An exposed phenylalanine sat near the middle of the binding site, on a helical face of an outer membrane protein from a betaproteobacterial cobalt-zinc-cadmium efflux system. The binder was a helical minibinder of 81 residues. All structures were predictions, and changes in binding were judged by how a model scored the interface, without laboratory measurement.

Target sequence: MNKALDEQIATDLWLKTELVQAYEALSAVQNEIGVLRNEILPAARSAFEVTNKGYELGRFSFLEVLDAQRTLFQNQILHVRALANYQRLINEIERLIGRPLNRVLNQRTTNSSVVKDYEE

Starting binder: EEEEEEEEEEEEEVKKLLKTLLKQLEILIKKLEENGIDTDKWAKKIKKLLKLLAKKDYDNIIEQFEEVEELIDDIIEEPEE

Computed backbone of the complex, before any changes:
């Protein structure tokens, strides 16, 4: 008699589990992007710039500047990968909830709608 | 007032990051040339990356950049002069 209800409960549990997993992954990727953008990349870029200048002045060897450039390049790739993963997770959440997540986030567009107090 | 504006902002951020990577690759190529290292396959990598960027094929772009990392590692582990 309650077979349809049991199937609804199982589907609802599956969906909640998938959403929790997707949201946890999204939070981790957001933190990774923040650390890369605000801490790792600025430090790696500065280190490369110092080393590259020293290479041009003859103070560092070619291999020393290449190693610093490799480190910067590796972190730039990680940043792009993290942004791609962020987008995949957003798309997955949107699929699971059946609605674009961007519509919830579009309050920026509403907040930026211009209220002109002069000229009228 | 188009959803396309927000999608364009995200694509512009990714494009800017990929352009920065390409610029860094160009800087690397210049140093390779200054040190007598053949850059023909590196120039081919840039051409392929630009084609992939136009197609927005990010997974293949990331793979190509990982191959660039391997090329850098090869130079560091086997210095030529």
């Amino acid at each position: 008699m309650n077979k349809a209800l049991d199937e609804q409960i199982a589907t609802d549990l599956w969906l909640k589990t998938e959403l929790v997993q997707a949201y946890e992954a999204l939070s981790a990727v957001q933190n990774e992007i923040g650390v890369l953008r605000n801490e790792i990349l600025p430090a790696a870029r500065s280190a490369f710039e110092v080393t590259n200048k020293g290479y041009e002045l003859g103070r560092f060897s070619f291999l020393e500047v290449l190693d610093a450039q490799r480190t910067l390049f590796q972190n730039q790739i990680l940043h792009v990968r993290a942004l791609a993963n962020y987008q995949r997770l957003i798309n997955e959440i949107e699929r699971l909830i059946g609605r674009p997540l961007n519509r919830v986030l579009n309050q920026r567009t509403t907040n930026s709608s211009v209220v002109k107090d002069y000229e009228e | 007032e188009e959803e396309e504006e927000e999608e364009e902002e995200e694509e512009e951020e990714v494009k800017k990051l990929l352009k920065t990577l390409l610029k860094q690759l160009e800087i690397l190529i210049k140093k390779l040339e200054e040190n007598g290292i053949d850059t023909d396959k590196w120039a081919k990598k840039i051409k392929k990356l630009l084609k992939l960027l136009a197609k927005k094929d990010y997974d293949n772009i990331i793979e190509q950049f990982e191959e660039v990392e391997e090329l850098i590692d090869d130079i560091i582990e086997e210095p030529e002069e």

That phenylalanine, target F73, lay in a nonpolar strip running from F62 and L66 to I77 and V80, bordered by R37, R70 and R81. The binder met it with helices 1 and 3. Each variant was made from the current lead, initially the starting design.

L28R/E69Y was far inferior by the score, and the model could not place it reliably. In helix 1, L28 had rested against target L66 and Q69, while E69 in helix 3 had lain across target F73, Q74 and I77. Forcing a charge against L66 was a plausible cause, although the bulky tyrosine may have contributed.

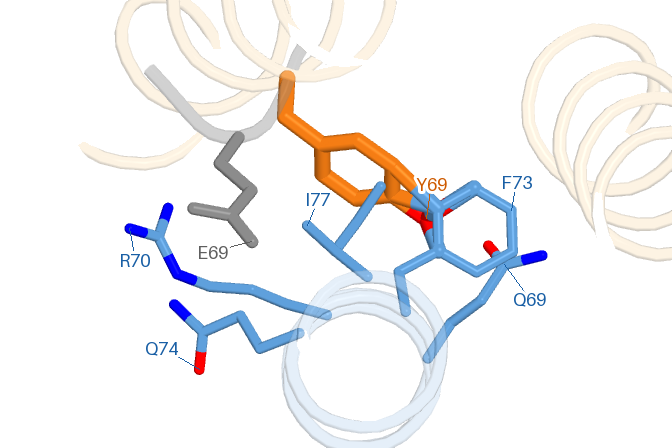
E69Y beside target Q69, R70, F73, Q74 and I77, with the old side chain gray, the new one orange and target residues blue. Dashes in these pictures mark polar contacts in a single prediction; the text goes by what most predictions agree on, which may be fewer bonds.

E3V/N35F ranked lower. Near the binder's N terminus, V3 found target N102, where the glutamate had lacked a consistent partner. At the far end of helix 1, F35 stayed against target F62 but could not make the asparagine's hydrogen bond to Y55, which may have been the larger cost. Binder E69 also lost touch with target F73.

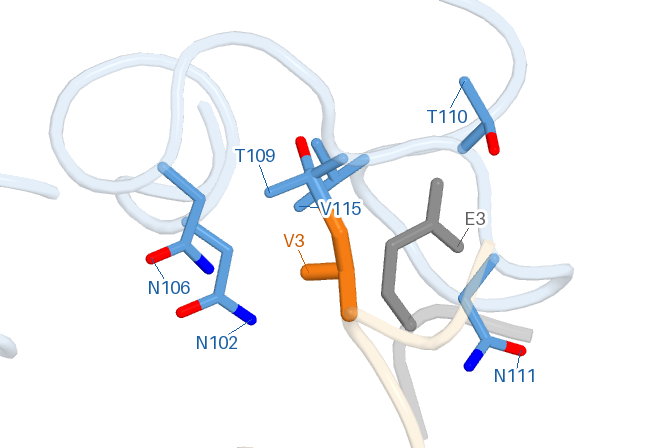
E3V near target N102 and N106, with the old binder overlaid on the new pose.

For E13D/L21N/D59E/I72K, the predicted effect was strongly negative, with no dependable binding mode. Binder E13 and D59 had formed salt bridges with target R37 and R88, and both stayed acidic. The harsher changes made nonpolar positions polar: L21 had covered target F73, Q76 and I77, and I72 had met L66 and R70, where a lysine would probably be repelled.

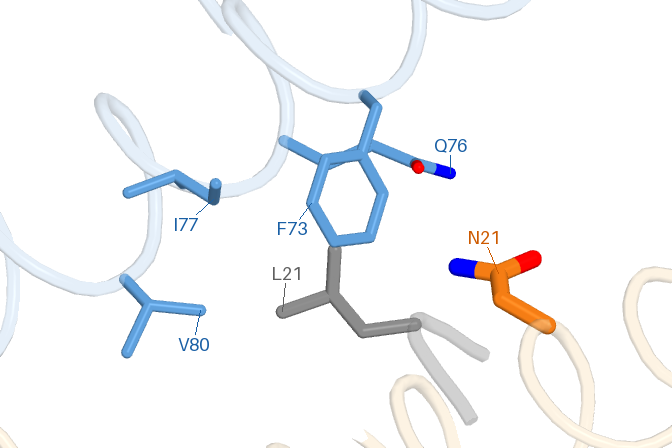
L21N near target F73, Q76, I77 and V80, with the variant overlaid on the earlier pose.

L28R/E69Q underperformed badly in silico and yielded no trustworthy complex. Glutamine preserved the shape of the glutamate beside target F73 and I77, so suspicion fell more heavily on the arginine beside L66, though it was never tested alone.

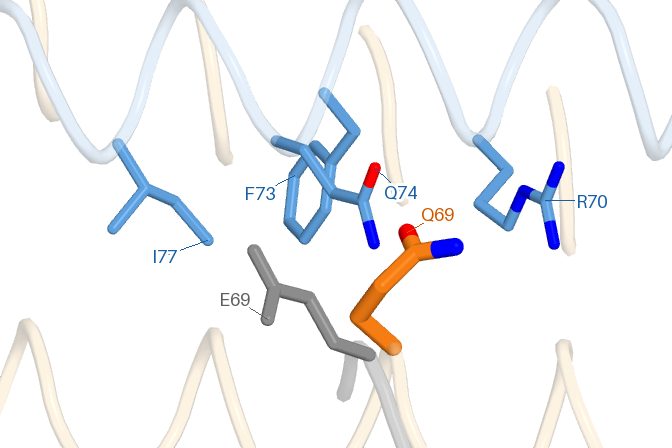
E69Q with target R70, F73, Q74 and I77.

N35L/F65Q was expected to reduce affinity sharply, and its placement was uncertain. Leucine could not hydrogen-bond to target Y55, and glutamine replaced a helix 3 ring that had lain against target F73 and I77. Either loss could have mattered.

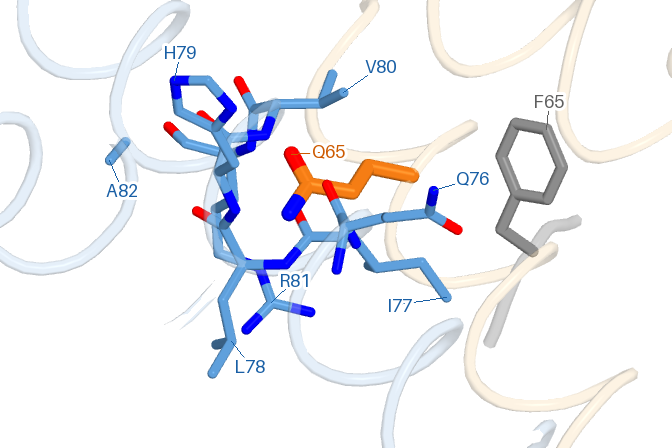
F65Q near target I77, V80 and R81, with the variant overlaid on the earlier pose.

K31Y/E69R/D73E/P79A ranked much lower. Y31 kept the lysine's hydrogen bond to target N52 and its contacts with Y55 and V65, and position 79 still only grazed L63. However, R69 retained just target Q74, and E73 touched R70 without the aspartate's salt bridge. The binder shifted, separating its L28 from target Q69 and its I76 from R70. Added positive charge near the target's arginines may have been unfavorable.

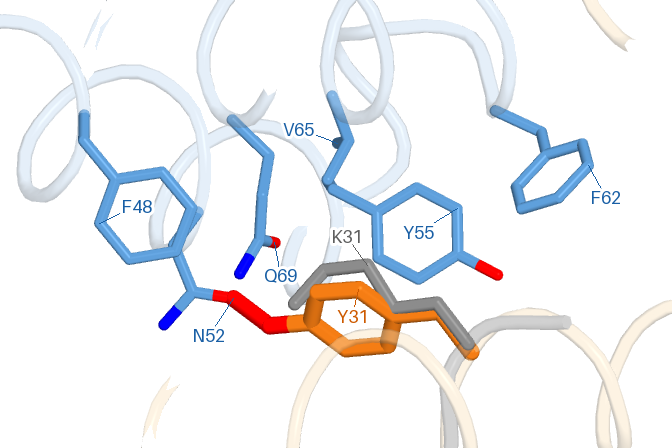
K31Y among target F48, N52, Y55, F62 and V65.

Q24Y/E69L was level with the current lead by the score. In helix 1, Y24 kept the hydrogen bond involving the backbone with target Q69, added one to E49 and reached R45, F48, L72 and F73. L69 added target R70 to the glutamate's partners. Binder L21 and F65 both lost F73, perhaps cancelling these gains.

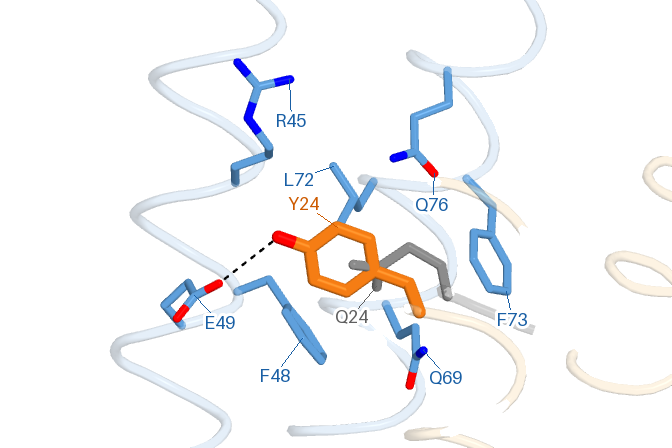
Q24Y with target R45, F48, E49, Q69, L72 and F73.

E66Q/P79F left the ranking essentially unchanged. Neutralizing binder E66 removed its salt bridge to target R81, while F79, at the end of helix 3, settled against F62 and L63. Binder L25 also gained target F73. New nonpolar contact may have offset the lost charge pair.

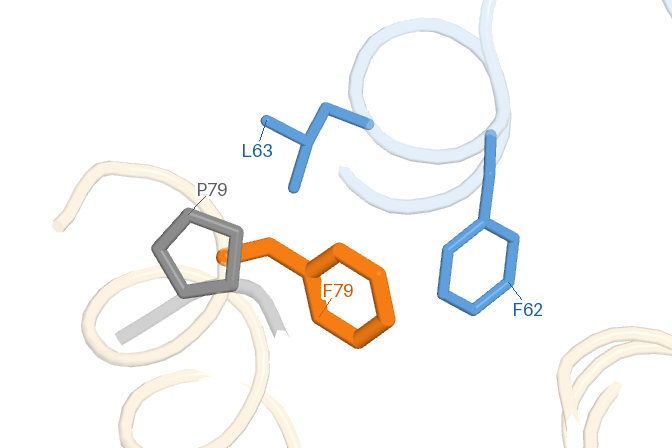
P79F beside target F62 and L63.

The predicted effect of L21I/W42F was neutral. The β-branched I21 kept target Q76 but let go of F73 and I77, apparently at little cost. Position 42, in helix 2, made no regular contact with the target as either residue.

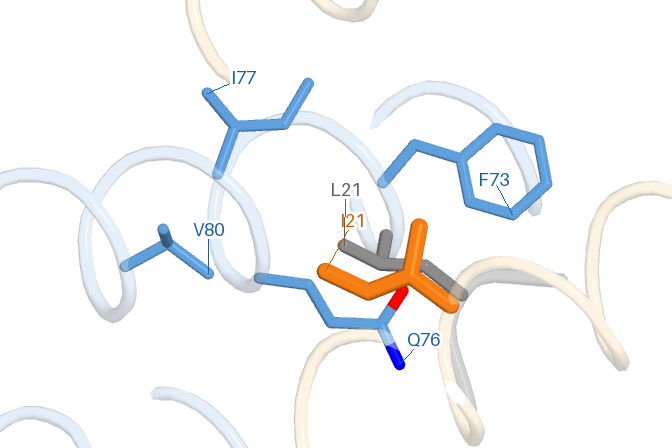
L21I facing target F73, Q76, I77 and V80.

E10I/V14I/L32M/I76F outperformed the starting design in silico and became the current lead. E10 had only brushed target Q87 and V14 had lacked a partner; now I10 met Y86, and I14 met L83 and A84. Binder E7 and E13 gained target Q87 and L83, respectively. M32 stayed on target F62, and F76 added L63 to the isoleucine's L66, D67 and R70. Wider coverage of nonpolar surface probably helped, though no single substitution could be credited.

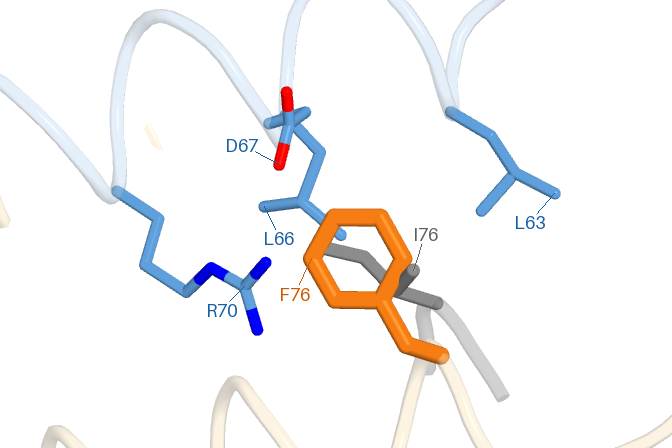
I76F against target L63, L66, D67 and R70.

E13R/I27Q/N35L/D73P was markedly inferior by the score. R13 turned a salt bridge with target R37 into a meeting of like charges. L35 kept F62 but lost the hydrogen bond to Y55, and P73 gave up the salt bridge to R70 while probably straining helix 3. Q27 lost only a faint contact with target Q69. Binder E7 and K31 also parted from target Q87 and Y55, respectively.

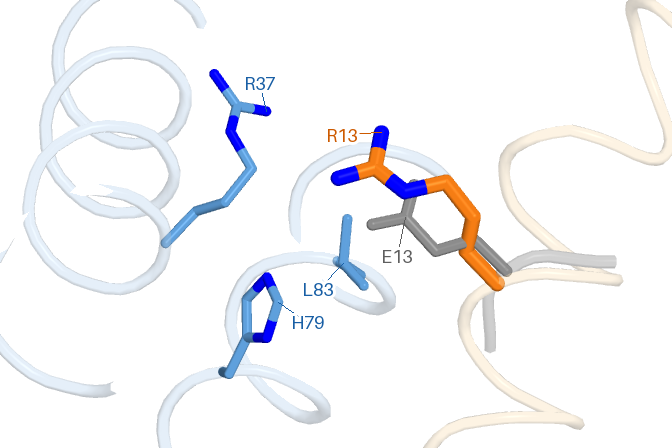
E13R near target R37, H79 and L83.

L28A/M32L/F76I ranked about even with the current lead, which was kept. A28 lost target L66 and scarcely reached Q69, L32 held F62, and I76 gave up L63; binder E69 also left I77. Since two recent substitutions were reversed without evident cost, the earlier gain may have come mainly from I10 and I14. The tolerance of alanine suggested that arginine's trouble at position 28 would be its charge or bulk, more than the missing leucine.

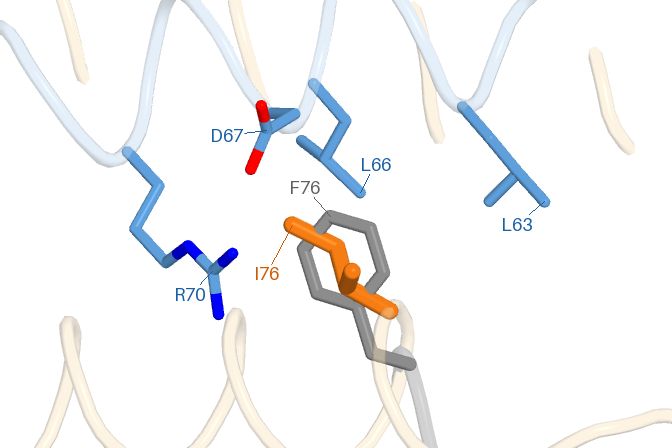
F76I with target L63, L66, D67 and R70.

L21I/Y58F was expected to enhance affinity and was carried forward. This time I21 held both target F73 and Q76, losing I77. Position 58, in helix 3, had no persistent partner with or without its hydroxyl, while binder I14 lost target A84 and E69 lost Q74. The contacts did not explain the gain, and L21I had earlier been part of a neutral variant.

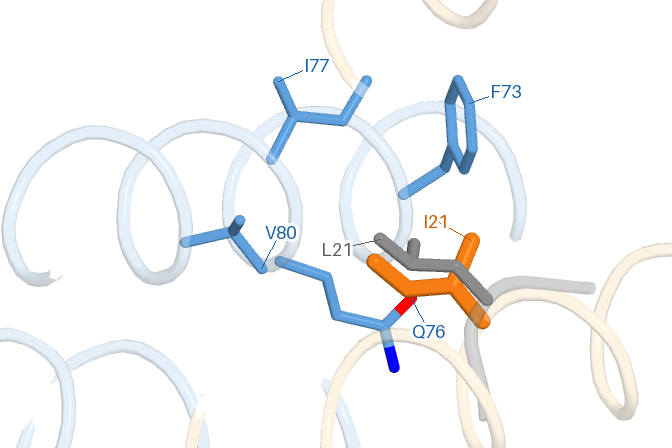
L21I beside target F73, Q76, I77 and V80.

K31I/I62Q neither outperformed nor underperformed the current lead in silico. I31 kept target Y55, F62 and V65 without the hydrogen bond to N52, and Q62 withdrew from V80 and R81 to the edge of A84. As the binder shifted, its F65 and V68 left target F73. Binder Q24 may have compensated, reaching F48 and F73 and exchanging its hydrogen bond to Q69 for one to Q76.

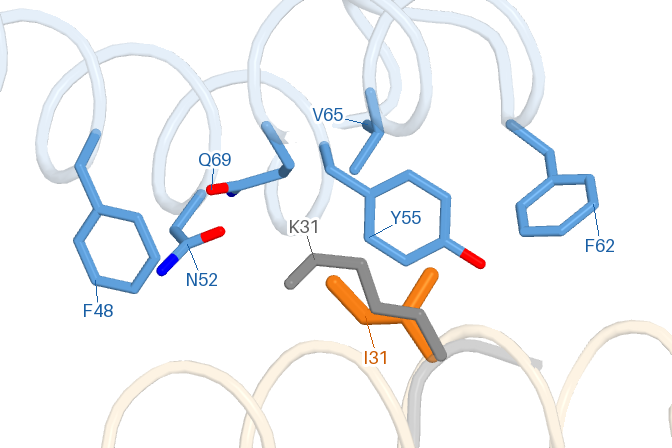
K31I among target F48, N52, Y55, F62 and V65.

For E3T/E6D/I75A, the predicted effect was negative. T3 merely skimmed target E94 and N102. The shorter D6 lost the glutamate's hydrogen bond and contact with Y86, and A75 largely vacated the isoleucine's place against F62 and L66. Binder Q24 gained a hydrogen bond to target Q76, but E34 lost one to Y55 and E69 left I77. Shortening side chains at both ends probably loosened the fit.

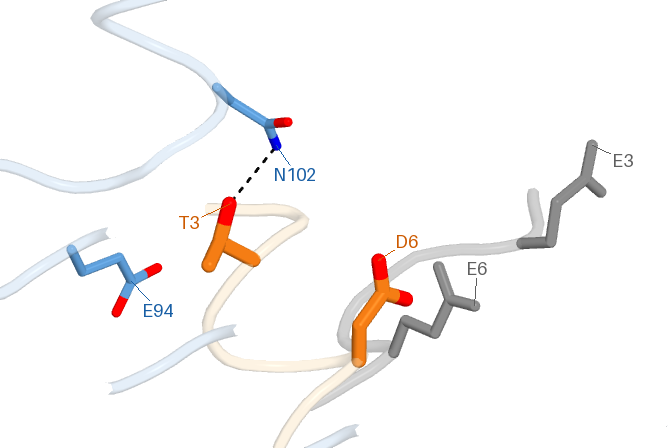
E3T/E6D near target E94 and N102, with the old binder overlaid on the new pose.

L17I/I62L/P79A was superior by the score and became the current lead. I17 kept target H79 and V80, L62 moved off V80 and R81 to graze A84, and A79 met L66 where proline had made no lasting contact. The binder shifted: I14 took over target V80 from L18, while Q24 gained F73 as F65 lost it, and hydrogen-bonded to Q76 instead of Q69. Alanine may have steadied the helix end, but P79A had also appeared in a much poorer variant, so the benefit may have depended on the combination.

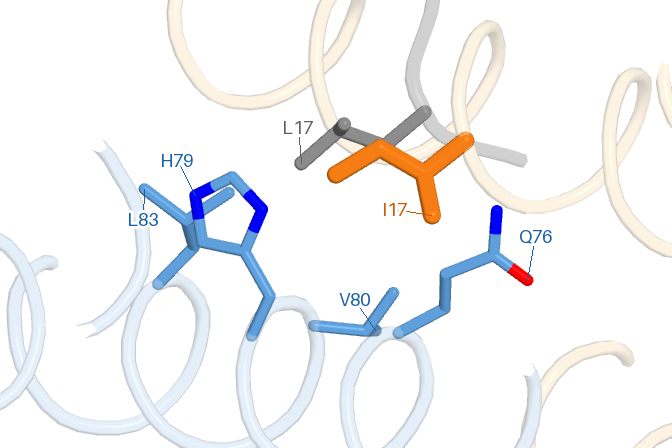
L17I with target Q76, H79, V80 and L83.

E6I/I27S made no appreciable difference by the score and was not kept. I6 lay against target R103 as the glutamate had, and position 27 remained away from the target.

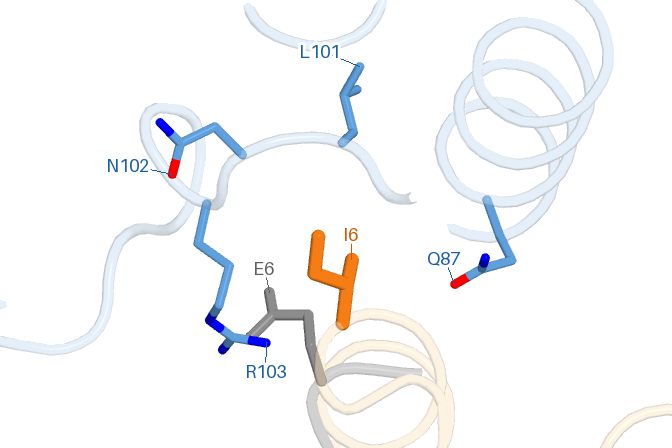
E6I near target Q87, L101, N102 and R103.

The best design therefore carried E10I/V14I/L17I/L21I/L32M/Y58F/I62L/I76F/P79A. It ranked far higher than the start, with a confidently predicted interface.

Final binder: EEEEEEEEEIEEEIKKILKTILKQLEILIKKMEENGIDTDKWAKKIKKLLKLLAKKDFDNILEQFEEVEELIDDIFEEAEE

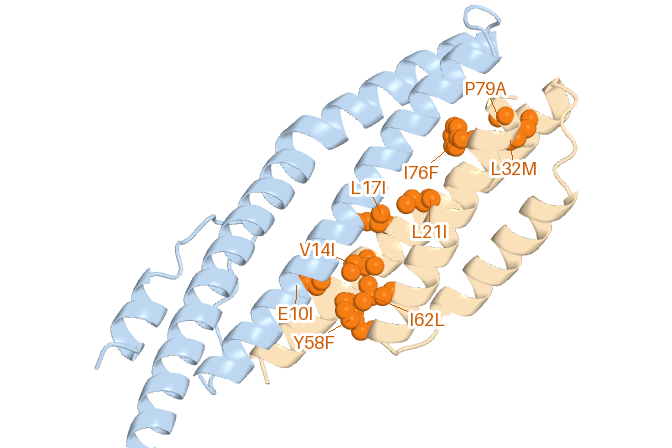
The final complex, with the target pale blue, the binder pale orange and side chains differing from the start as orange spheres.

Overall, the predictions favored continuous nonpolar cover along the target's strip. Binder I10, I14 and I17 covered the stretch from target H79 and V80 to L83 and Y86. Binder I21, L25, I72 and F76 surrounded target F73, F65 lay against I77 and V80, and L28, M32 and A79 met L66 or F62. Exact size often mattered little, since position 28 tolerated alanine, 32 leucine and 76 isoleucine.

At the edges, the predictions favored acidic side chains facing the arginines: in the final model, binder E13, E69 and E80 paired with target R37, R81 and R70, respectively. They also favored a hydrogen-bonding residue at position 35 for target Y55, whereas the bonds from binder K31 and E66 appeared dispensable. The changes to avoid, all inferred from combined substitutions, were arginine at 13, 28 or 69, polar residues at 21, 65 or 72, nonpolar replacements for N35, proline at 73, and shortening positions 6 and 75 together.